# Minibinder mutations against a Klebsiella pneumoniae TOBE domain-containing protein

Target: MFVTHDQGEALSMSDRVVVMSAGHVRQIDTPDEIYRRPQDAFVASFVGDVNIVPGRYAGRDGAAVLELGGNVLRLPADRVHADIGERLDVYMRPENIQLAPLGPRSLFSATVITHVFQGDHVDVHLDVPALGNASLFARQSGLDSLSRWPVGSLVGVSVDDEGVCAFSAAKQG

Starting binder: MSRKLIRRLRLYGDMSEEEVEELVEIFQDGAILLDPDDEETIELINVDVEAYKDDDDWIVDIYQR

This is the structural model for those sequences.
Amino acid sequence: MFVTHDQGEALSMSDRVVVMSAGHVRQIDTPDEIYRRPQDAFVASFVGDVNIVPGRYAGRDGAAVLELGGNVLRLPADRVHADIGERLDVYMRPENIQLAPLGPRSLFSATVITHVFQGDHVDVHLDVPALGNASLFARQSGLDSLSRWPVGSLVGVSVDDEGVCAFSAAKQG
Amino acid sequence: MSRKLIRRLRLYGDMSEEEVEELVEIFQDGAILLDPDDEETIELINVDVEAYKDDDDWIVDIYQR
């Protein structure tokens, strides 16, 4: 029996993870599946770092069509746990957020606010006007992020769909 | 005789006996238990797991073998 307080260490050591909360089993899967395909918002926000962006499930034409800050994001439909028309909390893993020169493929334009050095990676914090100046962060593996994306610069943001899932937001009371 | 109780879980809700038996097998095969209400993450190796009903809830006891 091993006891650890580090989620990352535990997830690398076993083929099966049981996530529980308040006497309920939330998800039983491999570590990879728990991280990449959380079954509910609780698991999504508990395991690993995440950006949460408000959105709407706008429609479906083979893929799920989401509206985020007036822009469209398309995902495999099995990544969206809601009914069409509902408001969504859209979860984006920071390592799946891609930065590039602003262009027509960008999901958002953003201003680089700061870089937070974390040893083996750098978190680039962004201000996103289309989301009401909400803050997002992108995880970069190289130390050259400062020279590539200087503070104050305008960048294009996109996201790999492998790091995105969405869940129905709470209904208004 | 002196098995060490590592963890006692109370499972709320309407889990069937079959669902609890599957959970017991998963624990005995070696799983990591993540519970955000607990600061400890446990990898289960060489454990005996027993389940029984207490009123409407299931109790799952995990012992070190």

All structures and binding effects here were predicted by computation, and none was measured in a lab.

## Step 1

For this binder, Leu11Glu, Leu34Phe, Asp35Glu and Pro36Glu were predicted to hinder binding severely. Leu34 and Pro36 had covered a hydrophobic target patch around Phe46, and Asp35 had touched target Met20. Putting charge against that patch may have been costly, but the variant's placement was too uncertain to tell.

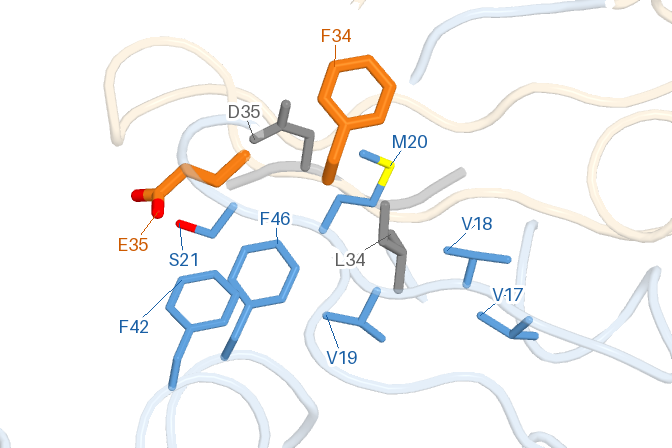
Leu34Phe and Asp35Glu near target Val17, Met20 and Phe46, with old side chains gray, new ones orange and target residues blue. The close-ups each come from a single predicted structure, whose polar contacts are dashed; the text goes by what most predictions agree on, which may be fewer bonds.

## Step 2

Leu11Gln with Glu43Asn meant a predicted loss in complex formation. Leu11 had only grazed the target, while Glu43 had paired its backbone with target Phe2 and rested against Phe2 and Met13. Shorter Asn might cover those less well, though no reliable complex emerged.

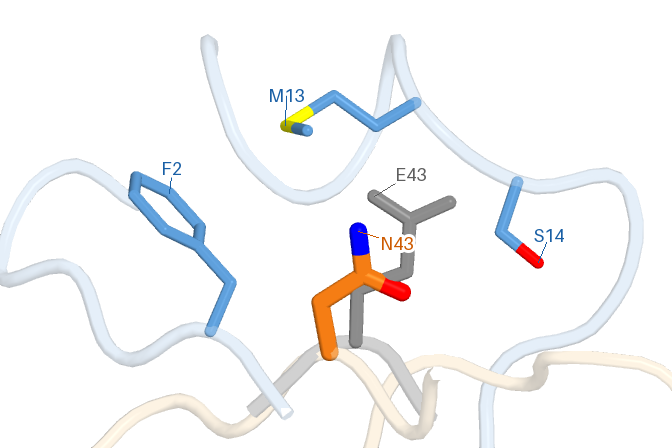
Glu43Asn with target Phe2, Met13 and Ser14.

## Step 3

With the running best as the baseline, Leu33Gln and Pro36Phe lowered predicted affinity. Leu33 had lain across target Val18 and Met20, an unpromising place for a polar amide. Replacing Pro36, beside target Phe42 and Phe46, could also have loosened its loop. Without a dependable pose, both explanations remained guesses.

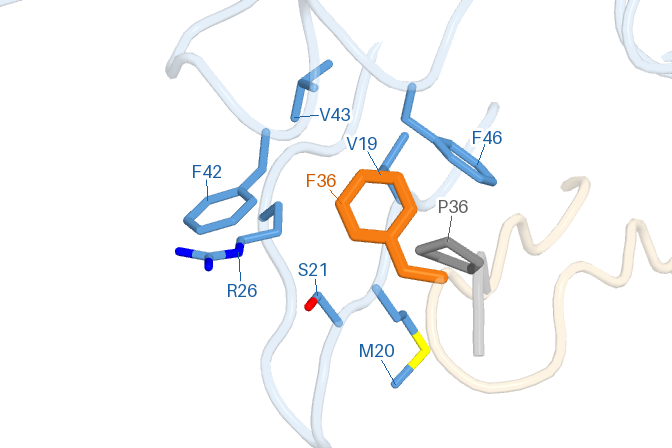
Pro36Phe with target Val19, Phe42 and Phe46.

## Step 4

Following Thr41Lys and Glu43Leu, the binder was expected to bind less tightly. Thr41, in the third strand, had nestled against target Thr4 and Ala10, where a long, charged Lys might not fit. The new contacts could not be established for either residue.

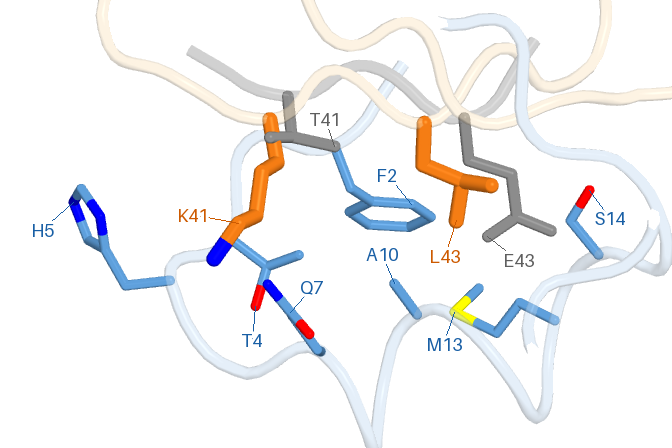
Thr41Lys and Glu43Leu with target Phe2, Thr4, Ala10 and Met13.

## Step 5

Given Ala31Arg, Leu34Ile, Glu39Tyr and Glu43Asp, predicted binding fell far short of the running best. Ala31 had sat against target Arg16, so Arg risked charge repulsion. Ile altered the shape at hydrophobic position 34, and Asp generally suits strands poorly. No trustworthy pose was available to separate these possibilities.

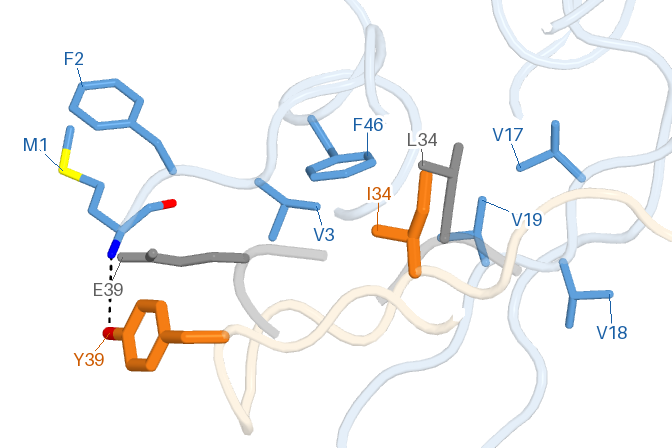
Leu34Ile and Glu39Tyr with target Val3, Val17, Val19 and Phe46.

## Step 6

The Phe27Tyr and Glu43Ala substitutions sharply reduced predicted affinity. Helix residue Phe27 had leaned on target Val18, a nonpolar partner with nothing to offer a hydroxyl. Ala removed most of the side chain facing target Phe2 and Met13. The binder's position became uncertain.

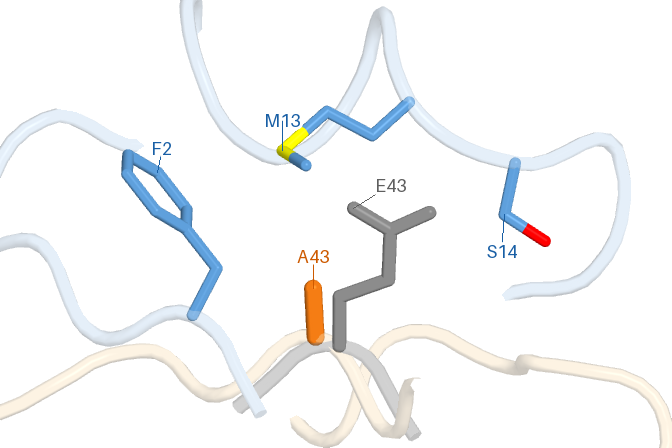
Glu43Ala with target Phe2, Met13 and Ser14.

## Step 7

Leu9Ala and Leu11Ala were predicted to hinder binding badly, and the complex could not be modelled reliably. Leu9 had contacted target Met20, while Leu11 had only brushed Met20 and Gly23. Trimming both first-strand leucines plausibly cost hydrophobic contact or weakened the binder's own fold.

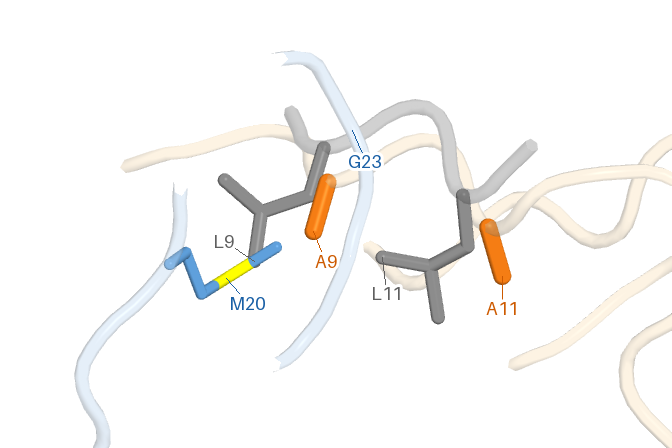
Leu9Ala and Leu11Ala, overlaid on the earlier design's pose, with target Met20 and Gly23.

## Step 8

For Phe27Tyr with Ile45Val, the predicted consequence was a large loss in complex formation. Ile45 had scarcely reached target Met1, so suspicion fell again on the hydroxyl added near target Val18. However, Tyr27 was not tested alone, and there was no convincing pose to inspect.

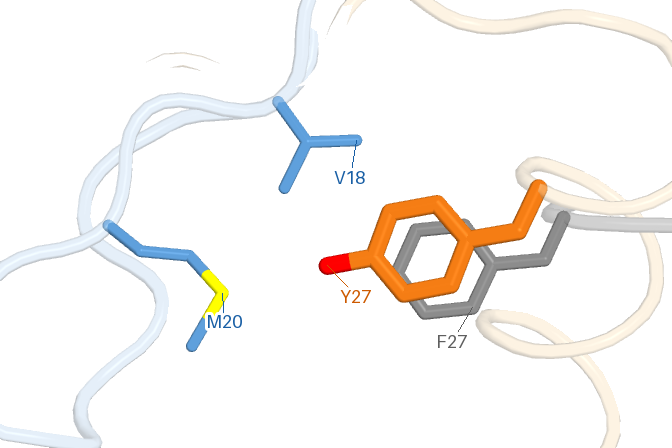
Phe27Tyr with target Val18 and Met20.

## Step 9

Against the running best, Tyr12Phe, Leu23Arg, Leu34Met and Glu40Ser lowered predicted affinity steeply. Arg put a charge where Leu23 had met target Val18 and Val25, and Ser shortened a side chain that had touched target Val3 and His5. With the binding mode unresolved, this said little about Phe12 or Met34.

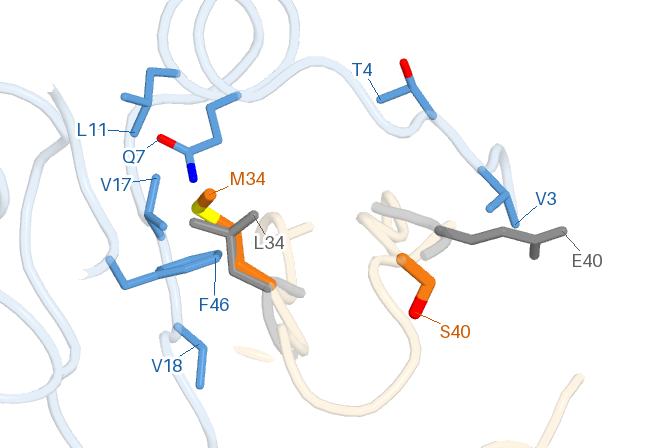
Leu34Met and Glu40Ser with target Val3, Gln7, Val17 and Phe46.

## Step 10

Following Leu23Met, Gly30Thr, Asp37Leu and Glu43Asn, the binder was expected to bind much less tightly. Asp37 had hydrogen-bonded to the backbone of target Ala22, which a Leu side chain cannot do, and Thr may have strained the loop at Gly30. The variant's pose was too doubtful to check either idea.

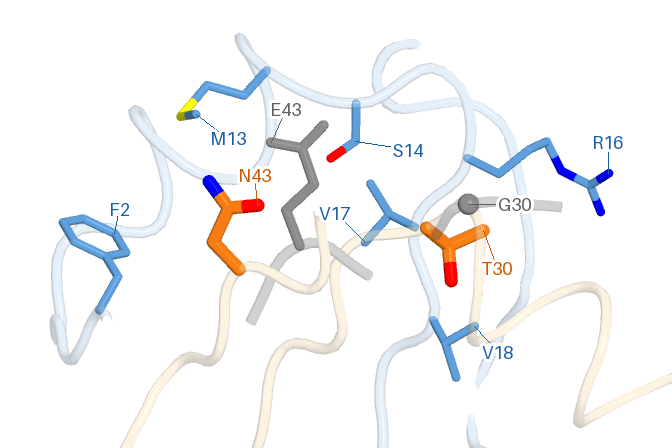
Glu43Asn and Gly30Thr with target Phe2, Met13, Ser14 and Arg16.

## Step 11

Given Tyr12Lys and Ile32Thr, the variant was expected to surpass the running best in binding. Ile32 had pressed against target Ala10 and Ser14. Thr kept the Ala10 contact and the backbone pairing with target Arg16 and Val18, and added a hydrogen bond to Ser14. Its similar branched shape plus a hydroxyl probably suited this partly polar spot.

Lys12 kept the backbone bond to target Gly23 and traded contact with Ala22 for His24, while binder Leu34 lost touch with target Phe46. Both mutations were carried forward, their separate contributions unknown.

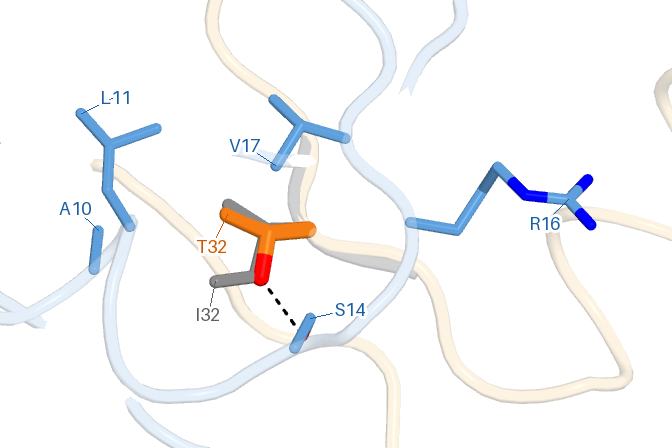
Ile32Thr with target Ala10, Ser14 and Arg16.

## Step 12

The Leu33Val and Leu34Phe substitutions reduced predicted affinity. Phe34 added contacts with target Gln7, Ala10, Leu11 and Phe46, but shorter Val33 touched only Met20 and no longer reached target Val18. That gap, or crowding by the rigid ring, may have outweighed the extra contacts.

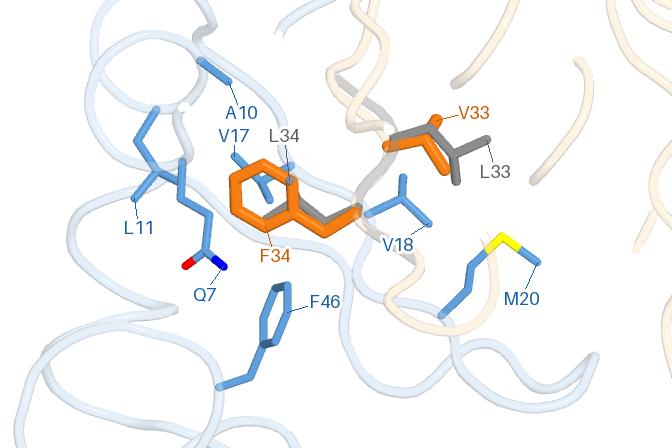
Leu34Phe and Leu33Val with target Gln7, Leu11, Val18, Met20 and Phe46.

## Step 13

Ala31Asp and Glu43Ala were predicted to hinder binding greatly. Asp might have seemed a natural partner for target Arg16, but no credible pose emerged to show a salt bridge. As in step 6, Ala43 offered little to cover target Phe2 and Met13.

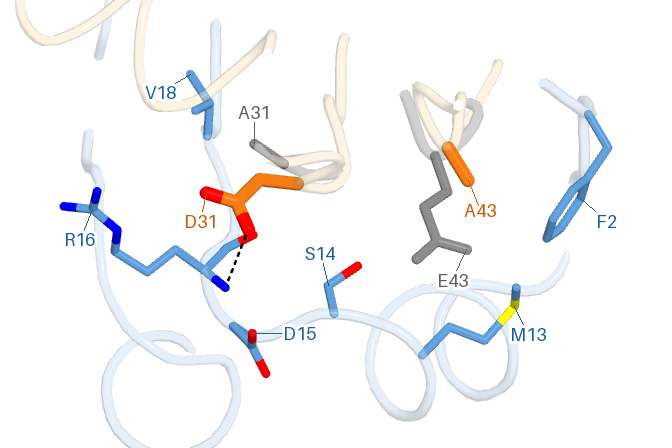
Glu43Ala and Ala31Asp with target Phe2, Met13 and Arg16.

## Step 14

Asp35Glu with Ile42Tyr made essentially no predicted difference to complex formation. Tyr42 extended its contact from target Met1 to Val3, while binder Glu40 lost Val3 and Glu35 drew back from target Met20. Elsewhere, Leu34 regained target Phe46, Pro36 reached target Val19, and Asp37 hydrogen-bonded to target Ser21. These shifts apparently balanced, and neither mutation was kept.

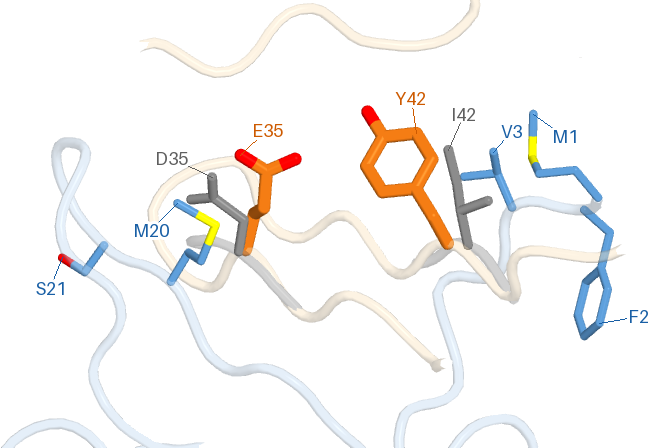
Ile42Tyr and Asp35Glu with target Met1, Val3 and Met20.

## Step 15

Relative to the running best, Gly30Thr and Glu43Met lowered predicted affinity. Met43 reproduced Glu's contacts with target Phe2 and Met13, and Thr30 remained peripheral. Binder Thr41 lost target Ala10, but Met15 reached target Val25 and Ile45 gained a backbone bond to target Met1. The contacts gave no clear explanation.

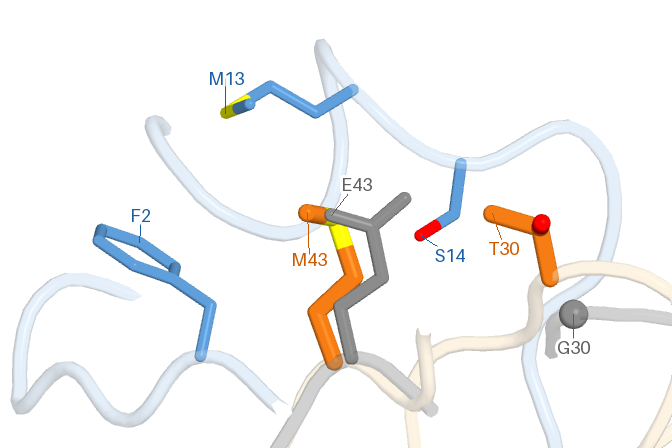
Glu43Met and Gly30Thr with target Phe2, Met13 and Ser14.

## Step 16

Following Leu11Asn, Leu23Phe, Thr32Glu and Glu39Gln, the binder was expected to bind far less tightly. Thr32 had fitted between target Ala10 and Ser14, where a longer, charged Glu was plausibly hard to accommodate. Phe23 also added bulk against target Val18. The complex was too uncertain to identify a cause.

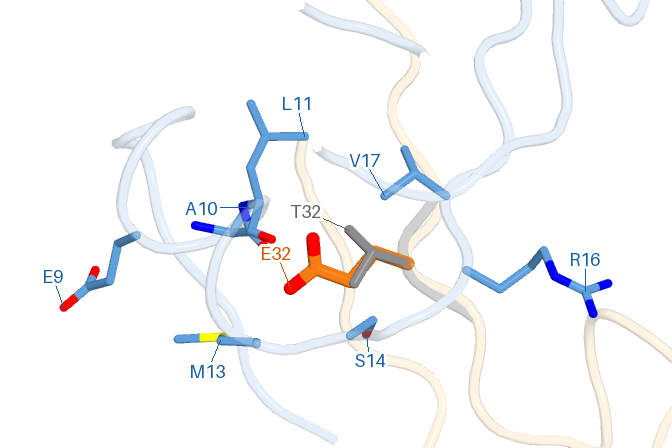
Thr32Glu, overlaid on the earlier design's pose, with target Ala10, Ser14 and Arg16.

## Step 17

Given Leu9Met, Phe27Tyr, Glu39Gly and Glu43Val, predicted binding fell short of the running best. Met9 loosened the contact with target Met20, Tyr27 still touched target Val18, and Gly39 kept the backbone bond to target His5. Val43 added target Ala10, and binder Ile45 and Gln64 gained hydrogen bonds to target Met1. Poorer coverage of Met20, the added hydroxyl or a floppier loop may have outweighed those gains.

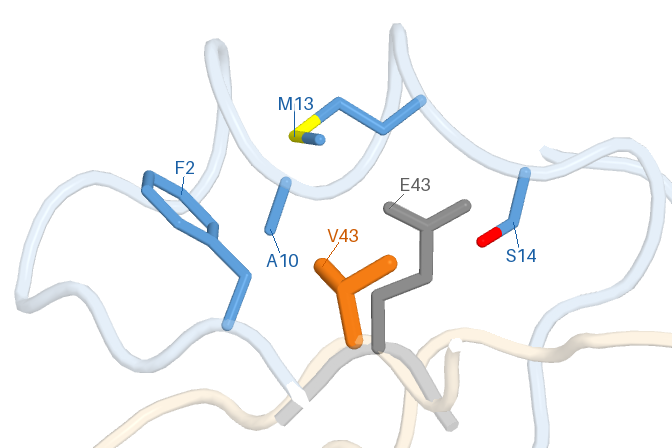
Glu43Val with target Phe2, Ala10 and Met13.

## Step 18

The Leu34Met and Glu43Arg substitutions enhanced predicted affinity. Met34 kept its backbone pairing and target Val17, gave up Val19, and reached Gln7 and Phe46. Its flexible chain perhaps suited this pocket, although it had also been part of the loss in step 9.

Arg43 preserved Glu's contacts, touched target Ser14 and hydrogen-bonded to the backbone of target Met13, something a long hydrogen-bond donor is well built for. Binder Glu40 also gained target His5, and Gln64 bonded to target Met1. The pair became part of the running best.

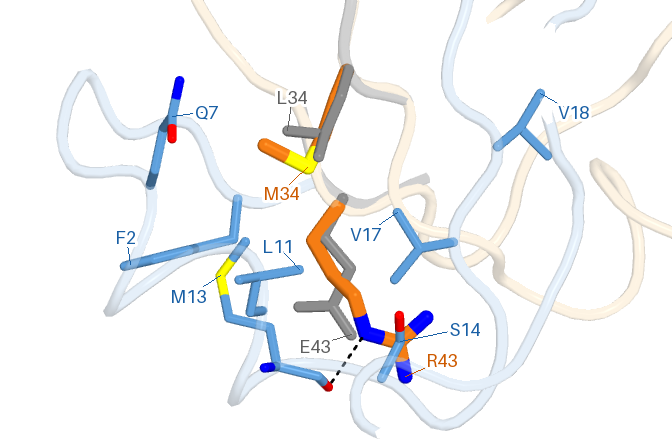
Leu34Met and Glu43Arg with target Phe2, Gln7, Met13, Ser14 and Val17.

## Step 19

Ile42Phe, Arg43Val, Ile45Thr and Asp56Glu were predicted to help binding. Phe42 spanned target Met1 and Val3, as Tyr had in the neutral step 14. Val43 exchanged Arg's Ser14 contact and Met13 hydrogen bond for contact with target Ala10. Thr45 made hydrogen bonds to the backbone of target Met1, which Ile had only skimmed, and position 56 stayed off the interface.

Elsewhere, Thr32 bonded to the backbone of target Ala10 and Met34 reached target Val47. The Asp37 and Gln64 hydrogen bonds disappeared, as did Thr41's side-on contact with target Thr4. Three strand-favoring residues may have firmed up the pairing with the target's first strand, but Val43 had also appeared in a loss, so the credit belonged to the set. All four were kept.

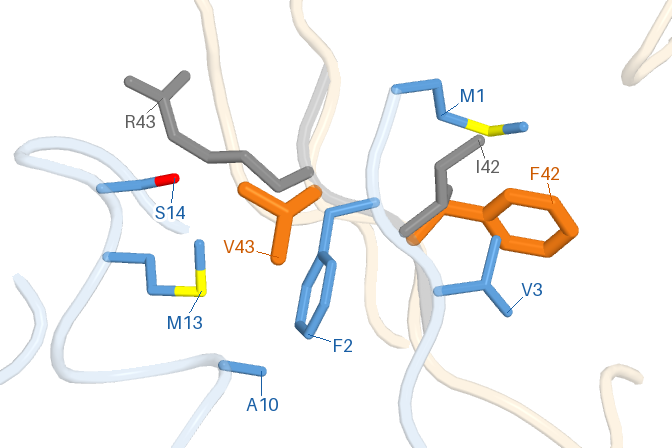
Arg43Val and Ile42Phe with target Met1, Phe2, Val3, Ala10 and Met13.

## What this target wants from a binder

The best design came from step 19, with a confidently modelled interface and far better predicted binding than the start.

Final binder: MSRKLIRRLRLKGDMSEEEVEELVEIFQDGATLMDPDDEETFVLTNVDVEAYKDDEDWIVDIYQR

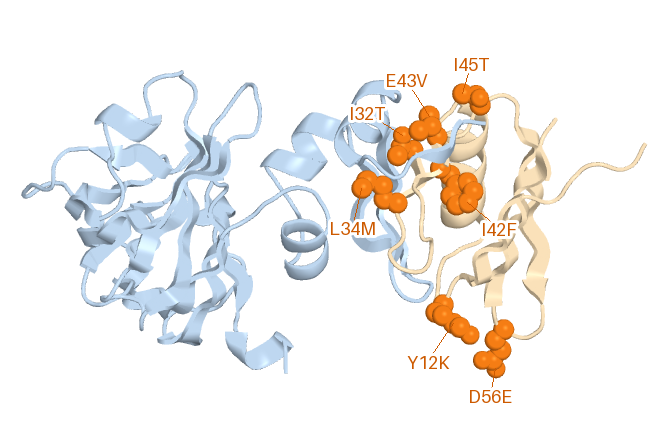
The whole final complex, with the target pale blue, the binder pale orange and side chains that differ from the start as orange spheres.

The predictions favored two stretches of backbone pairing: binder positions 32 and 34 with target Arg16, Val18 and Met20, and binder positions 41, 43 and 45 with target Thr4, Phe2 and Met1. Binder Lys12 added a backbone bond to target Gly23.

Along the first stretch, they favored a small hydroxyl-bearing Thr32 beside target Ser14, a full-length Leu33, and a flexible hydrophobic Met34 reaching target Phe46 alongside Pro36. Along the second, they favored compact Thr41, aromatic Phe42, nonpolar Val43 and hydrogen-bonding Thr45, though Arg also served at 43. Binder Leu9, Leu23 and Phe27 supplied hydrophobic cover for target Met20 and Val18.

The predictions argued against charged residues at binder positions 23, 31, 32, 36 and 41, Tyr at 27, Thr at 30, replacing Leu11, and Ala, Asn or Asp at 43. Every mutation was tested alongside others, so these preferences are inferences from combinations.